Interviewer: The target is an HTH hxlR-type domain-containing protein from Rhodobium, or possibly one domain of it: MHCNCPVTTTLEILGGRWKPIILYCLQDGPVRFNALKRMIPGITQRMLTLSLRELETDGLILRHVREVVPPHVDYAMSPLGDSLRPVLHAMNEWGAYYRTQTTPQKARSDAA

The starting nanobody, numbered sequentially along its chain, is: EVQLVESGGGLVQAGGSLRLSCVASGITLKYYSMAWYRQPPGNERDWVATIGADNTYMADSVKGRFTVSRDNAKNTLYLQMNSLEPEDTATYYCWDYTKFIWGQGTLVTVSS

Modelled complex:
């Protein structure tokens, strides 16, 4: 992709199905790996691991190994990740709006 | 070992002001990104503000009313809260991105 507009950068960073969803799940503070997996229906461990690695590489999240028994890994928004919160909120708001435009009775008509 | 201790909470009338403090030990705040979160009674923890190296970020709900700052000489993070509303009632926590730790929290109650 070779467009110089900043939207291109945003799409590259947030590209794919899982990254915005993962970031949205981290909005309330740190979350351990297994909790993230449970919070995101349909994500596999491999997909979550890859997405988290890419988000960390891009500086959007932080990874921390807890020295507890049993040891576990927590993830949290980085300061740069926190600057994305208005974008994530806008995505969520528009998605909610879109659902009201595309899920009237025509989308699914129950037998009743 | 890193420890964060919040203080400055209390009971205040709507429209009033409070200044919360978070005193850090075991880290030098000058070089660290920090955040404020709050947990309203019976609700999830919400992000309030982030102070990074160069920038601050504020939740929309507190923009224009709250400011975040630090005093490097006292190794202290501050949250100045003005024009307080009953919806600001919560336990307020400081958060350290590097060590993934919370403070103990300080309760703010805003009465109508």
């Amino acid at each position: 992709m070779h467009c110089n507009c900043p939207v291109t950068t945003t799409l590259e960073i947030l590209g794919g199905r899982w990254k915005p969803i993962i970031l949205y799940c981290l909005q309330d503070g740190p979350v351990r790996f297994n909790a993230l997996k449970r919070m995101i229906p349909g994500i596999t461990q491999r997909m979550l691991t890859l997405s988290l690695r890419e988000l960390e590489t891009d500086g959007l999240i932080l990874r921390h190994v807890r020295e507890v028994v049993p040891p576990h890994v927590d993830y949290a928004m980085s300061p740069l990740g926190d600057s994305l919160r208005p974008v994530l909120h806008a995505m969520n708001e528009w998605g909610a709006y879109y659902r009201t435009q595309t899920t009237p009775q025509k989308a699914r008509s129950d037998a009743a | 070992e890193v420890q964060l201790v919040e203080s400055g909470g209390g009971l205040v009338q709507a429209g009033g002001s409070l200044r919360l403090s978070c005193v850090a030990s075991g880290i030098t705040l000058k070089y660290y990104s920090m955040a404020w979160y709050r947990q309203p009674p019976g609700n999830e923890r919400d992000w309030v503000a982030t102070i990074g190296a160069d920038n601050t970020y504020m939740a929309d709900s507190v923009k224009g009313r709250f400011t975040v700052s630090r005093d490097n000489a006292k190794n202290t993070l501050y949250l100045q809260m003005n024009s307080l509303e009953p919806e600001d009632t919560a336990t307020y926590y400081c958060w350290d991105y590097t060590k993934f730790i919370w403070g103990q929290g300080t309760l703010v109650t805003v009465s109508s």

Designer: All the structures and outcomes here are computational predictions, judged at the binding interface rather than measured.

Interviewer: The binder's Tyr57, in CDR2, rests against Ser83 on a target helix. Is predicted binding preserved, improved or reduced after mutating Tyr57 to Arg?

Designer: Greatly reduced, and the variant has no reliable bound pose. Arginine may put an unwelcome positive charge near the target's Arg85. The starting design remains the parent, meaning the best design so far.

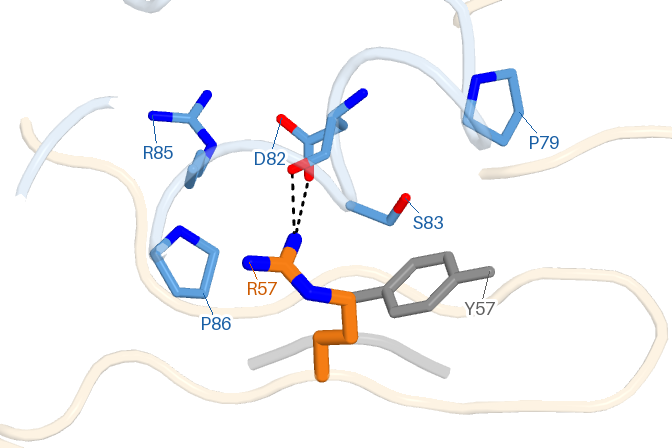
Tyr57 to Arg near the target's Asp82, Ser83 and Arg85, with the old side chain gray, the new one orange and target residues blue. The close-ups each come from a single predicted structure, whose polar contacts are dashed; the description keeps to bonds found in a majority of the models.

Interviewer: Tell me whether Ser33 to Thr with Tyr57 to Phe is predicted to help or harm binding. Ser33, in CDR1, lies against the target's Pro79, and Tyr57 against its Ser83.

Designer: It harms it, so the parent stays. Both new residues keep the old partners, and the contacts don't explain the loss. Either threonine's extra methyl or the missing tyrosine hydroxyl could be responsible.

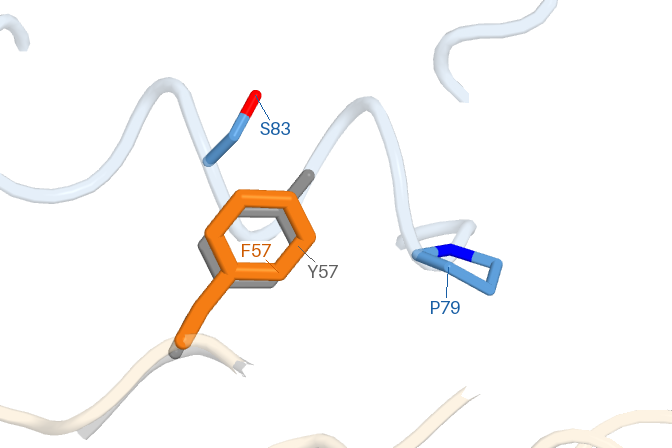
Tyr57 to Phe beside the target's Pro79 and Ser83.

Interviewer: Do Ser33 to Gly, Thr50 to Ile and Trp95 to Phe give better predicted affinity than the parent has? Ser33 and CDR2's Thr50 meet the target's Pro79, Thr50 hydrogen-bonds to its Asp82, and CDR3's Trp95 covers its Pro30.

Designer: No, far poorer, with no dependable pose. Isoleucine cannot make that hydrogen bond, and the other mutations shrink side chains that lean on prolines. Any of these could matter, and all are discarded.

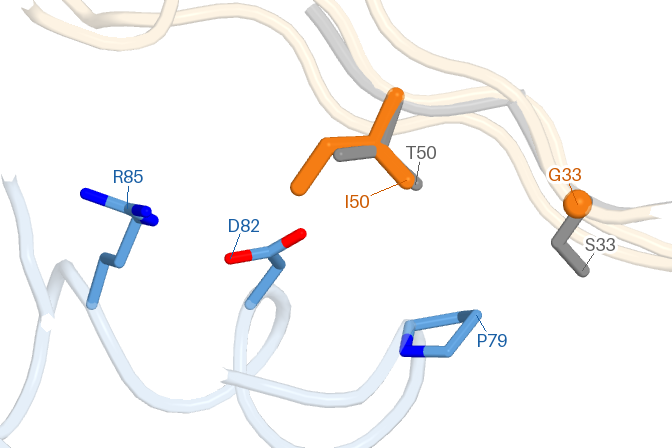
Thr50 to Ile and Ser33 to Gly, overlaid on the parent's pose near the target's Pro79, Asp82 and Arg85.

Interviewer: Would Tyr57 to Leu, at the Ser83 contact, leave the binder gripping the target any differently in the model?

Designer: Yes, more strongly. Leucine keeps the target's Ser83 and also packs against Asp82. A compact, uncharged, branched side chain seems to fit this helix surface better than a flat ring or a long, charged arginine. This variant becomes the parent.

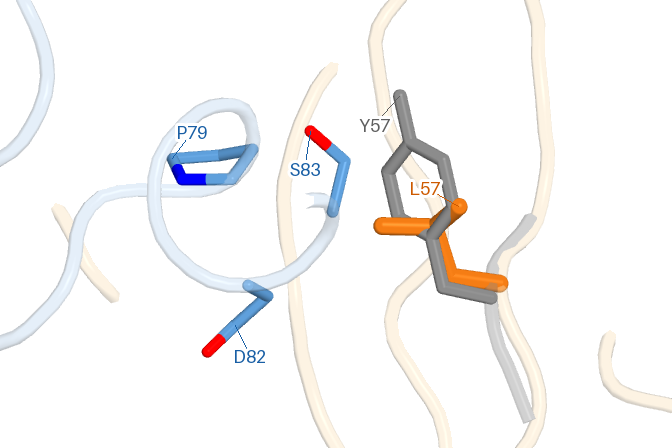
Tyr57 to Leu with the target's Pro79, Asp82 and Ser83.

Interviewer: In CDR3, Tyr97 lies across the target's Leu62, Met77, Ser78 and Pro79 and hydrogen-bonds to Asp82. Lys99 grazes the target's His64. Phe100 nestles among its Pro30, Leu62, His64, Asp74, Tyr75 and Ala76, with a backbone hydrogen bond to Arg66. What happens to predicted binding with Tyr97 to Phe, Lys99 to Ser and Phe100 to Arg?

Designer: It falls sharply, and no convincing complex forms. The variant removes the hydroxyl that bonds to Asp82 and puts a charge where a nonpolar ring sits. Both are plausible causes, but the mutations can't be separated. We keep the parent.

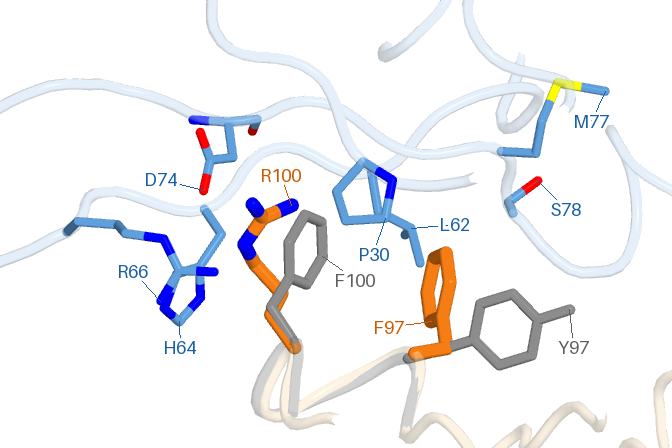
Phe100 to Arg and Tyr97 to Phe, overlaid on the parent's pose near the target's Pro30, Leu62, His64 and Met77.

Interviewer: Does Thr50 to His alone help or harm predicted binding? The threonine touches the target's Pro79 and bonds to Asp82.

Designer: It harms it badly, leaving the pose uncertain. Histidine can donate a hydrogen bond, but its ring is much larger and holds the donor farther out. I infer that this site needs the right size and reach as well as polarity. Thr50 stays.

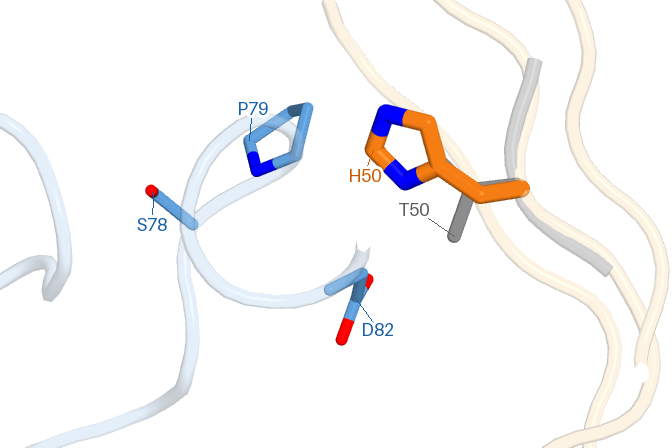
Thr50 to His, overlaid on the parent's pose beside the target's Ser78, Pro79 and Asp82.

Interviewer: Take Thr50 to Ile with Thr98 to Lys. Thr50 holds the target's Pro79 and Asp82, while CDR3's Thr98 only brushes its His64. Is the expected affinity better than the parent's?

Designer: No, much poorer, without a credible pose. Isoleucine is branched like threonine but offers Asp82 no hydroxyl. That is my main suspect, though the lysine may contribute. Neither is kept.

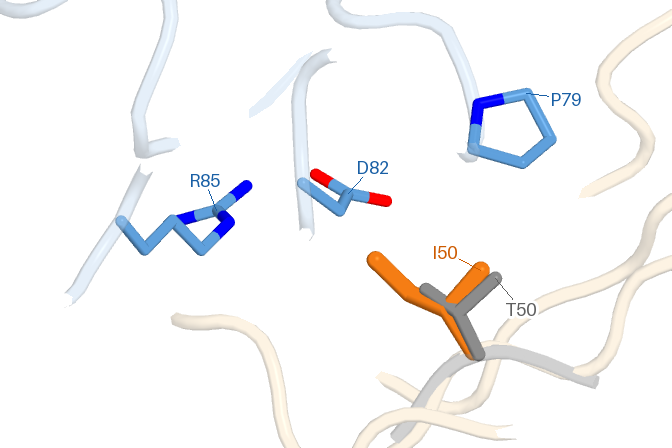
Thr50 to Ile, overlaid on the parent's pose near the target's Pro79, Asp82 and Arg85.

Interviewer: Would Ser33 to Met with Phe100 to His change modelled binding? In this parent Ser33 only skims the target's Pro79, while Phe100 sits between its Pro30 and the strands carrying Leu62 and Ala76.

Designer: Yes, it becomes far weaker, and the binder finds no settled placement. Histidine is smaller and more polar than phenylalanine, so it may fill that site poorly. Methionine might also crowd the interface. The parent stands.

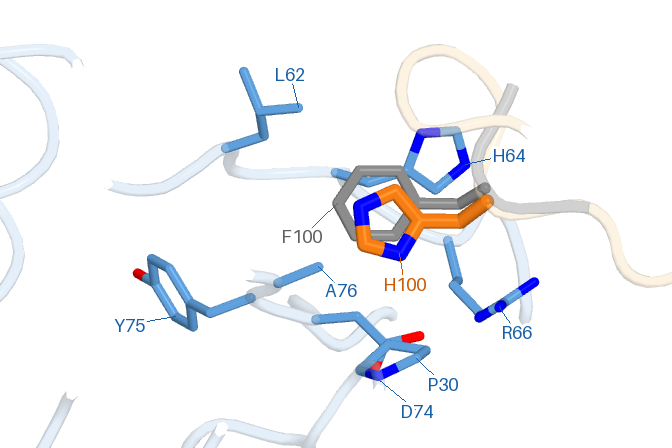
Phe100 to His, overlaid on the parent's pose among the target's Pro30, Leu62, His64 and Ala76.

Interviewer: Is predicted binding preserved, improved or reduced by Tyr97 to Leu with Phe100 to His? Both original rings touch the target's Leu62, and Tyr97 also bonds to its Asp82.

Designer: Severely reduced, with no trustworthy pose, so both are dropped. Leucine is hydrophobic but lacks tyrosine's broad face and hydroxyl. Together with the histidine, it probably disrupts a continuous aromatic patch around Leu62.

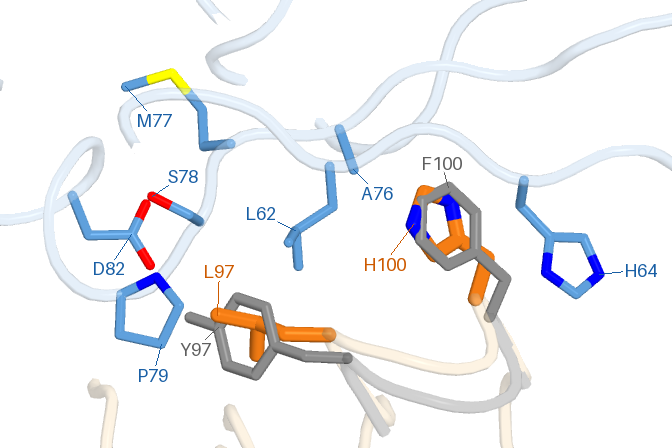
Phe100 to His and Tyr97 to Leu, overlaid on the parent's pose near the target's Leu62, His64, Met77 and Asp82.

Interviewer: Tell me whether Thr50 to Ser with Lys99 to Asp helps or harms in the prediction. Thr50 contacts the target's Pro79 and Asp82, and Lys99 hardly reaches its His64.

Designer: It does great harm, and the pose is unresolved. Serine retains a hydroxyl but lacks the methyl that may brace threonine against Pro79. The charge reversal at the binder's position 99 could equally be responsible. We stay with the parent.

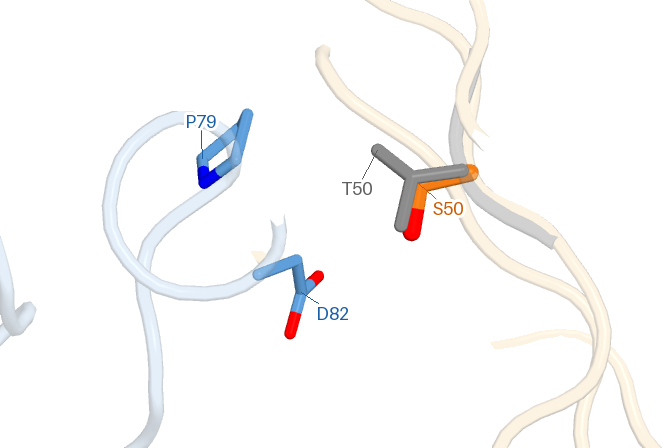
Thr50 to Ser, overlaid on the parent's pose beside the target's Pro79 and Asp82.

Interviewer: Do Ser33 to Pro, Tyr97 to Leu and Phe100 to Ser give better computed affinity? The serine lightly touches the target's Pro79, and the rings cover the surface around its Leu62.

Designer: No, far poorer, and there is no clear bound arrangement. Losing both rings probably removes much of the packing, while proline may distort the binder's backbone. None carries forward.

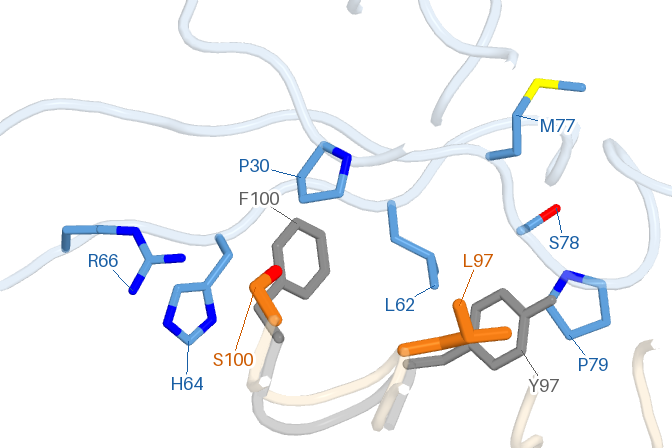
Phe100 to Ser and Tyr97 to Leu, overlaid on the parent's pose near the target's Pro30, Leu62, His64 and Pro79.

Interviewer: Would Thr50 to Arg, Lys99 to Ser and Phe100 to Tyr make the binder hold on any differently? Thr50 bonds to the target's Asp82, Lys99 grazes its His64, and Phe100 packs against its strands.

Designer: Yes, much more weakly by prediction, with no reliable pose. Arginine could in principle pair with Asp82, but may be too long for threonine's place. The other mutations cloud that reading, and the parent is retained.

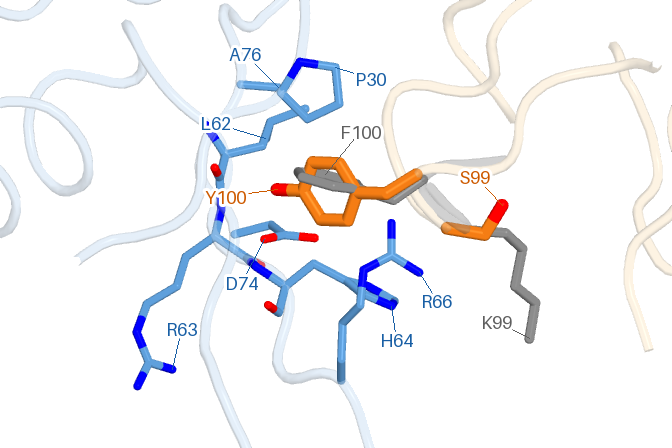
Phe100 to Tyr and Lys99 to Ser, overlaid on the parent's pose near the target's Pro30, His64, Arg66 and Asp74.

Interviewer: And Phe100 to Tyr alone, in that site lined by the target's Pro30, Leu62, His64 and Ala76? Is predicted binding preserved, improved or reduced?

Designer: Greatly reduced, with no convincing complex. One added hydroxyl is enough, so this mutation could account for the previous result by itself. The site seemingly has no room or suitable partner for a polar tip on the ring. Phe100 stays.

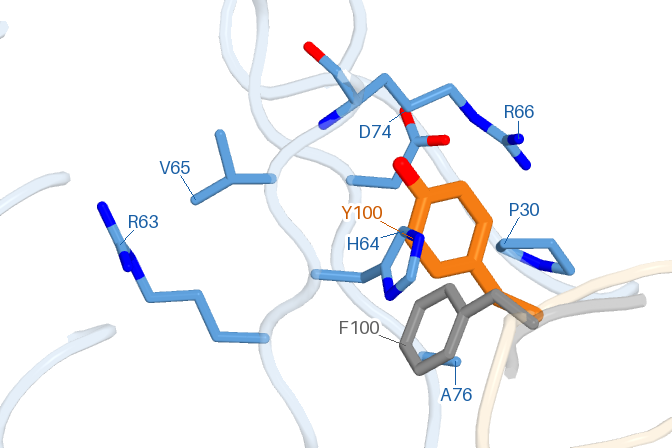
Phe100 to Tyr, overlaid on the parent's pose among the target's Pro30, Arg63, His64, Arg66 and Asp74.

Interviewer: Does Tyr97 to Glu with Thr98 to Ile help or harm modelled binding? Tyr97 spans the target's Leu62 to Pro79 patch and bonds to Asp82, and Thr98 is at the edge of its His64.

Designer: It harms it heavily, and the pose is in doubt. Glutamate replaces a ring with a negative charge near the acidic Asp82, which likely costs packing and adds repulsion. The isoleucine's share is unknown. Both are set aside.

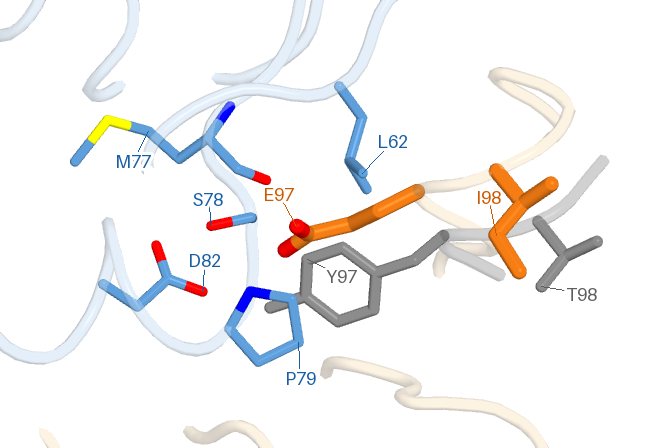
Tyr97 to Glu and Thr98 to Ile, overlaid on the parent's pose near the target's Leu62, Met77, Pro79 and Asp82.

Interviewer: Does Tyr97 to Val alone, at those same contacts, give better predicted affinity than the parent has?

Designer: No, far poorer, again without a dependable pose. Valine is probably too short to cover the patch, and it cannot bond to the target's Asp82. Hydrophobic character alone appears insufficient, so Tyr97 stays.

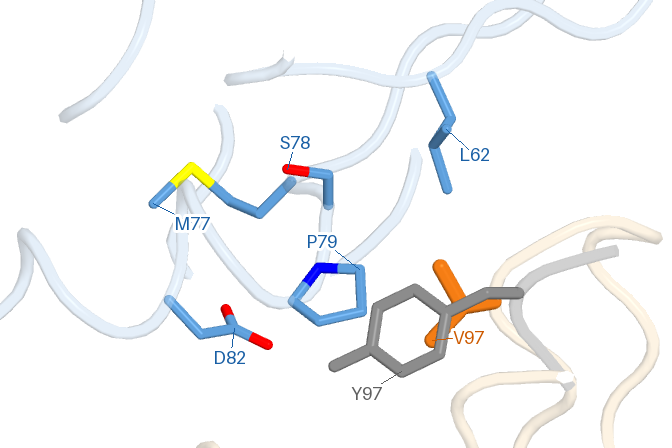
Tyr97 to Val, overlaid on the parent's pose near the target's Leu62, Met77, Pro79 and Asp82.

Interviewer: Thr98 and Lys99 each make only glancing contact with the target's His64. Would Thr98 to Ser with Lys99 to Asn alter predicted binding?

Designer: Yes, it becomes stronger. Ser98 has no lasting target contact and Asn99 still only grazes His64, so the contacts don't explain the gain. Small, neutral polar residues may help the loop present Tyr97 and Phe100, but neither mutation can take the credit alone. This is the new parent.

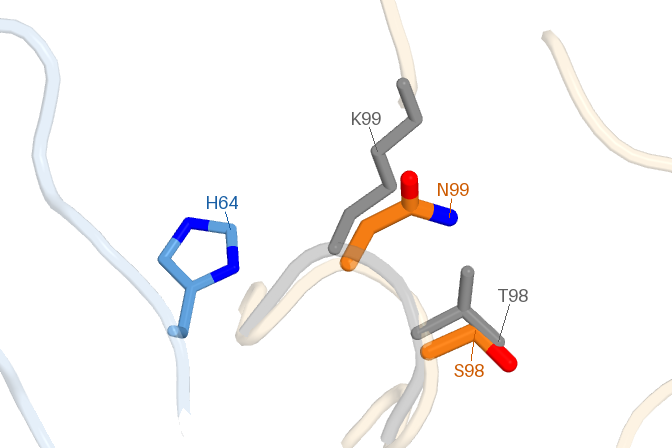
Lys99 to Asn and Thr98 to Ser near the target's His64.

Interviewer: In CDR2, Gly52, Asp54 and Asn55 have no consistent target contact. Is predicted binding preserved, improved or reduced following Gly52 to Asp, Asp54 to Thr and Asn55 to Ile?

Designer: Improved, and all three are kept. Asp52 just reaches the target's Pro79, Thr54 and Ile55 still make no stable contact, and the binder's Ser33 no longer packs against Pro79. That hardly accounts for a gain, which may come indirectly from the loop's shape.

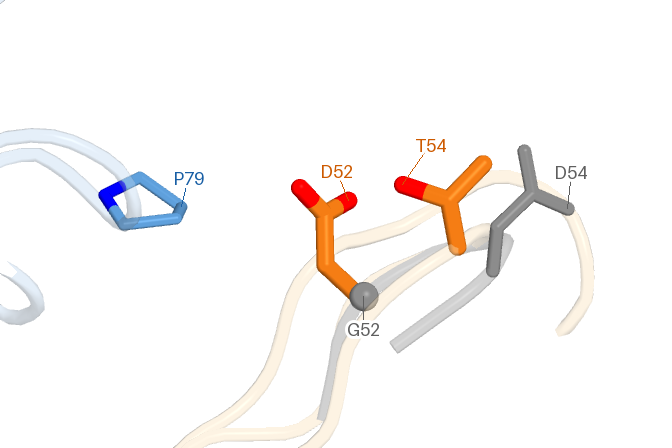
Gly52 to Asp and Asp54 to Thr near the target's Pro79.

Interviewer: Which design is best overall?

Designer: That last variant, which has a confidently modelled interface and is predicted to bind far better than the start. It carries Gly52 to Asp, Asp54 to Thr, Asn55 to Ile, Tyr57 to Leu, Thr98 to Ser and Lys99 to Asn: EVQLVESGGGLVQAGGSLRLSCVASGITLKYYSMAWYRQPPGNERDWVATIDATITLMADSVKGRFTVSRDNAKNTLYLQMNSLEPEDTATYYCWDYSNFIWGQGTLVTVSS

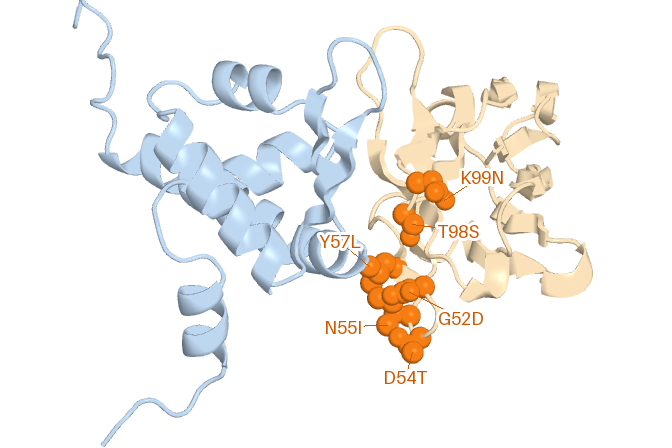
The final complex, with the target pale blue, the binder pale orange and side chains that differ from the start as orange spheres.

Interviewer: What does this target want from a binder?

Designer: The predictions favor two distinct aromatic anchors in CDR3. Phe100 puts a nonpolar ring between the target's Pro30 and its strands, with a backbone hydrogen bond to Arg66. Tyr97 covers the target's Leu62 and Met77 through Pro79 while bonding to Asp82. In CDR2, they favor the small hydroxyl-bearing Thr50, also bonded to Asp82, and a compact aliphatic Leu57 against the helix.

Around these, the binder's Trp95 and Trp102 cover the target's Pro30, Trp47 meets its Asp82 and Arg85, and Tyr37 meets its Gly29, though none is tested alone. The binder's Glu44 and Asp46 remain close to the like-charged target Asp28, at unknown cost.

The predictions argue against a polar tip at binder position 100, losing the tyrosine at 97, bulk at 50 and arginine at 57. They favor keeping the anchors intact and varying the loop residues beside them, where the gains come from combinations of mutations with little direct contact.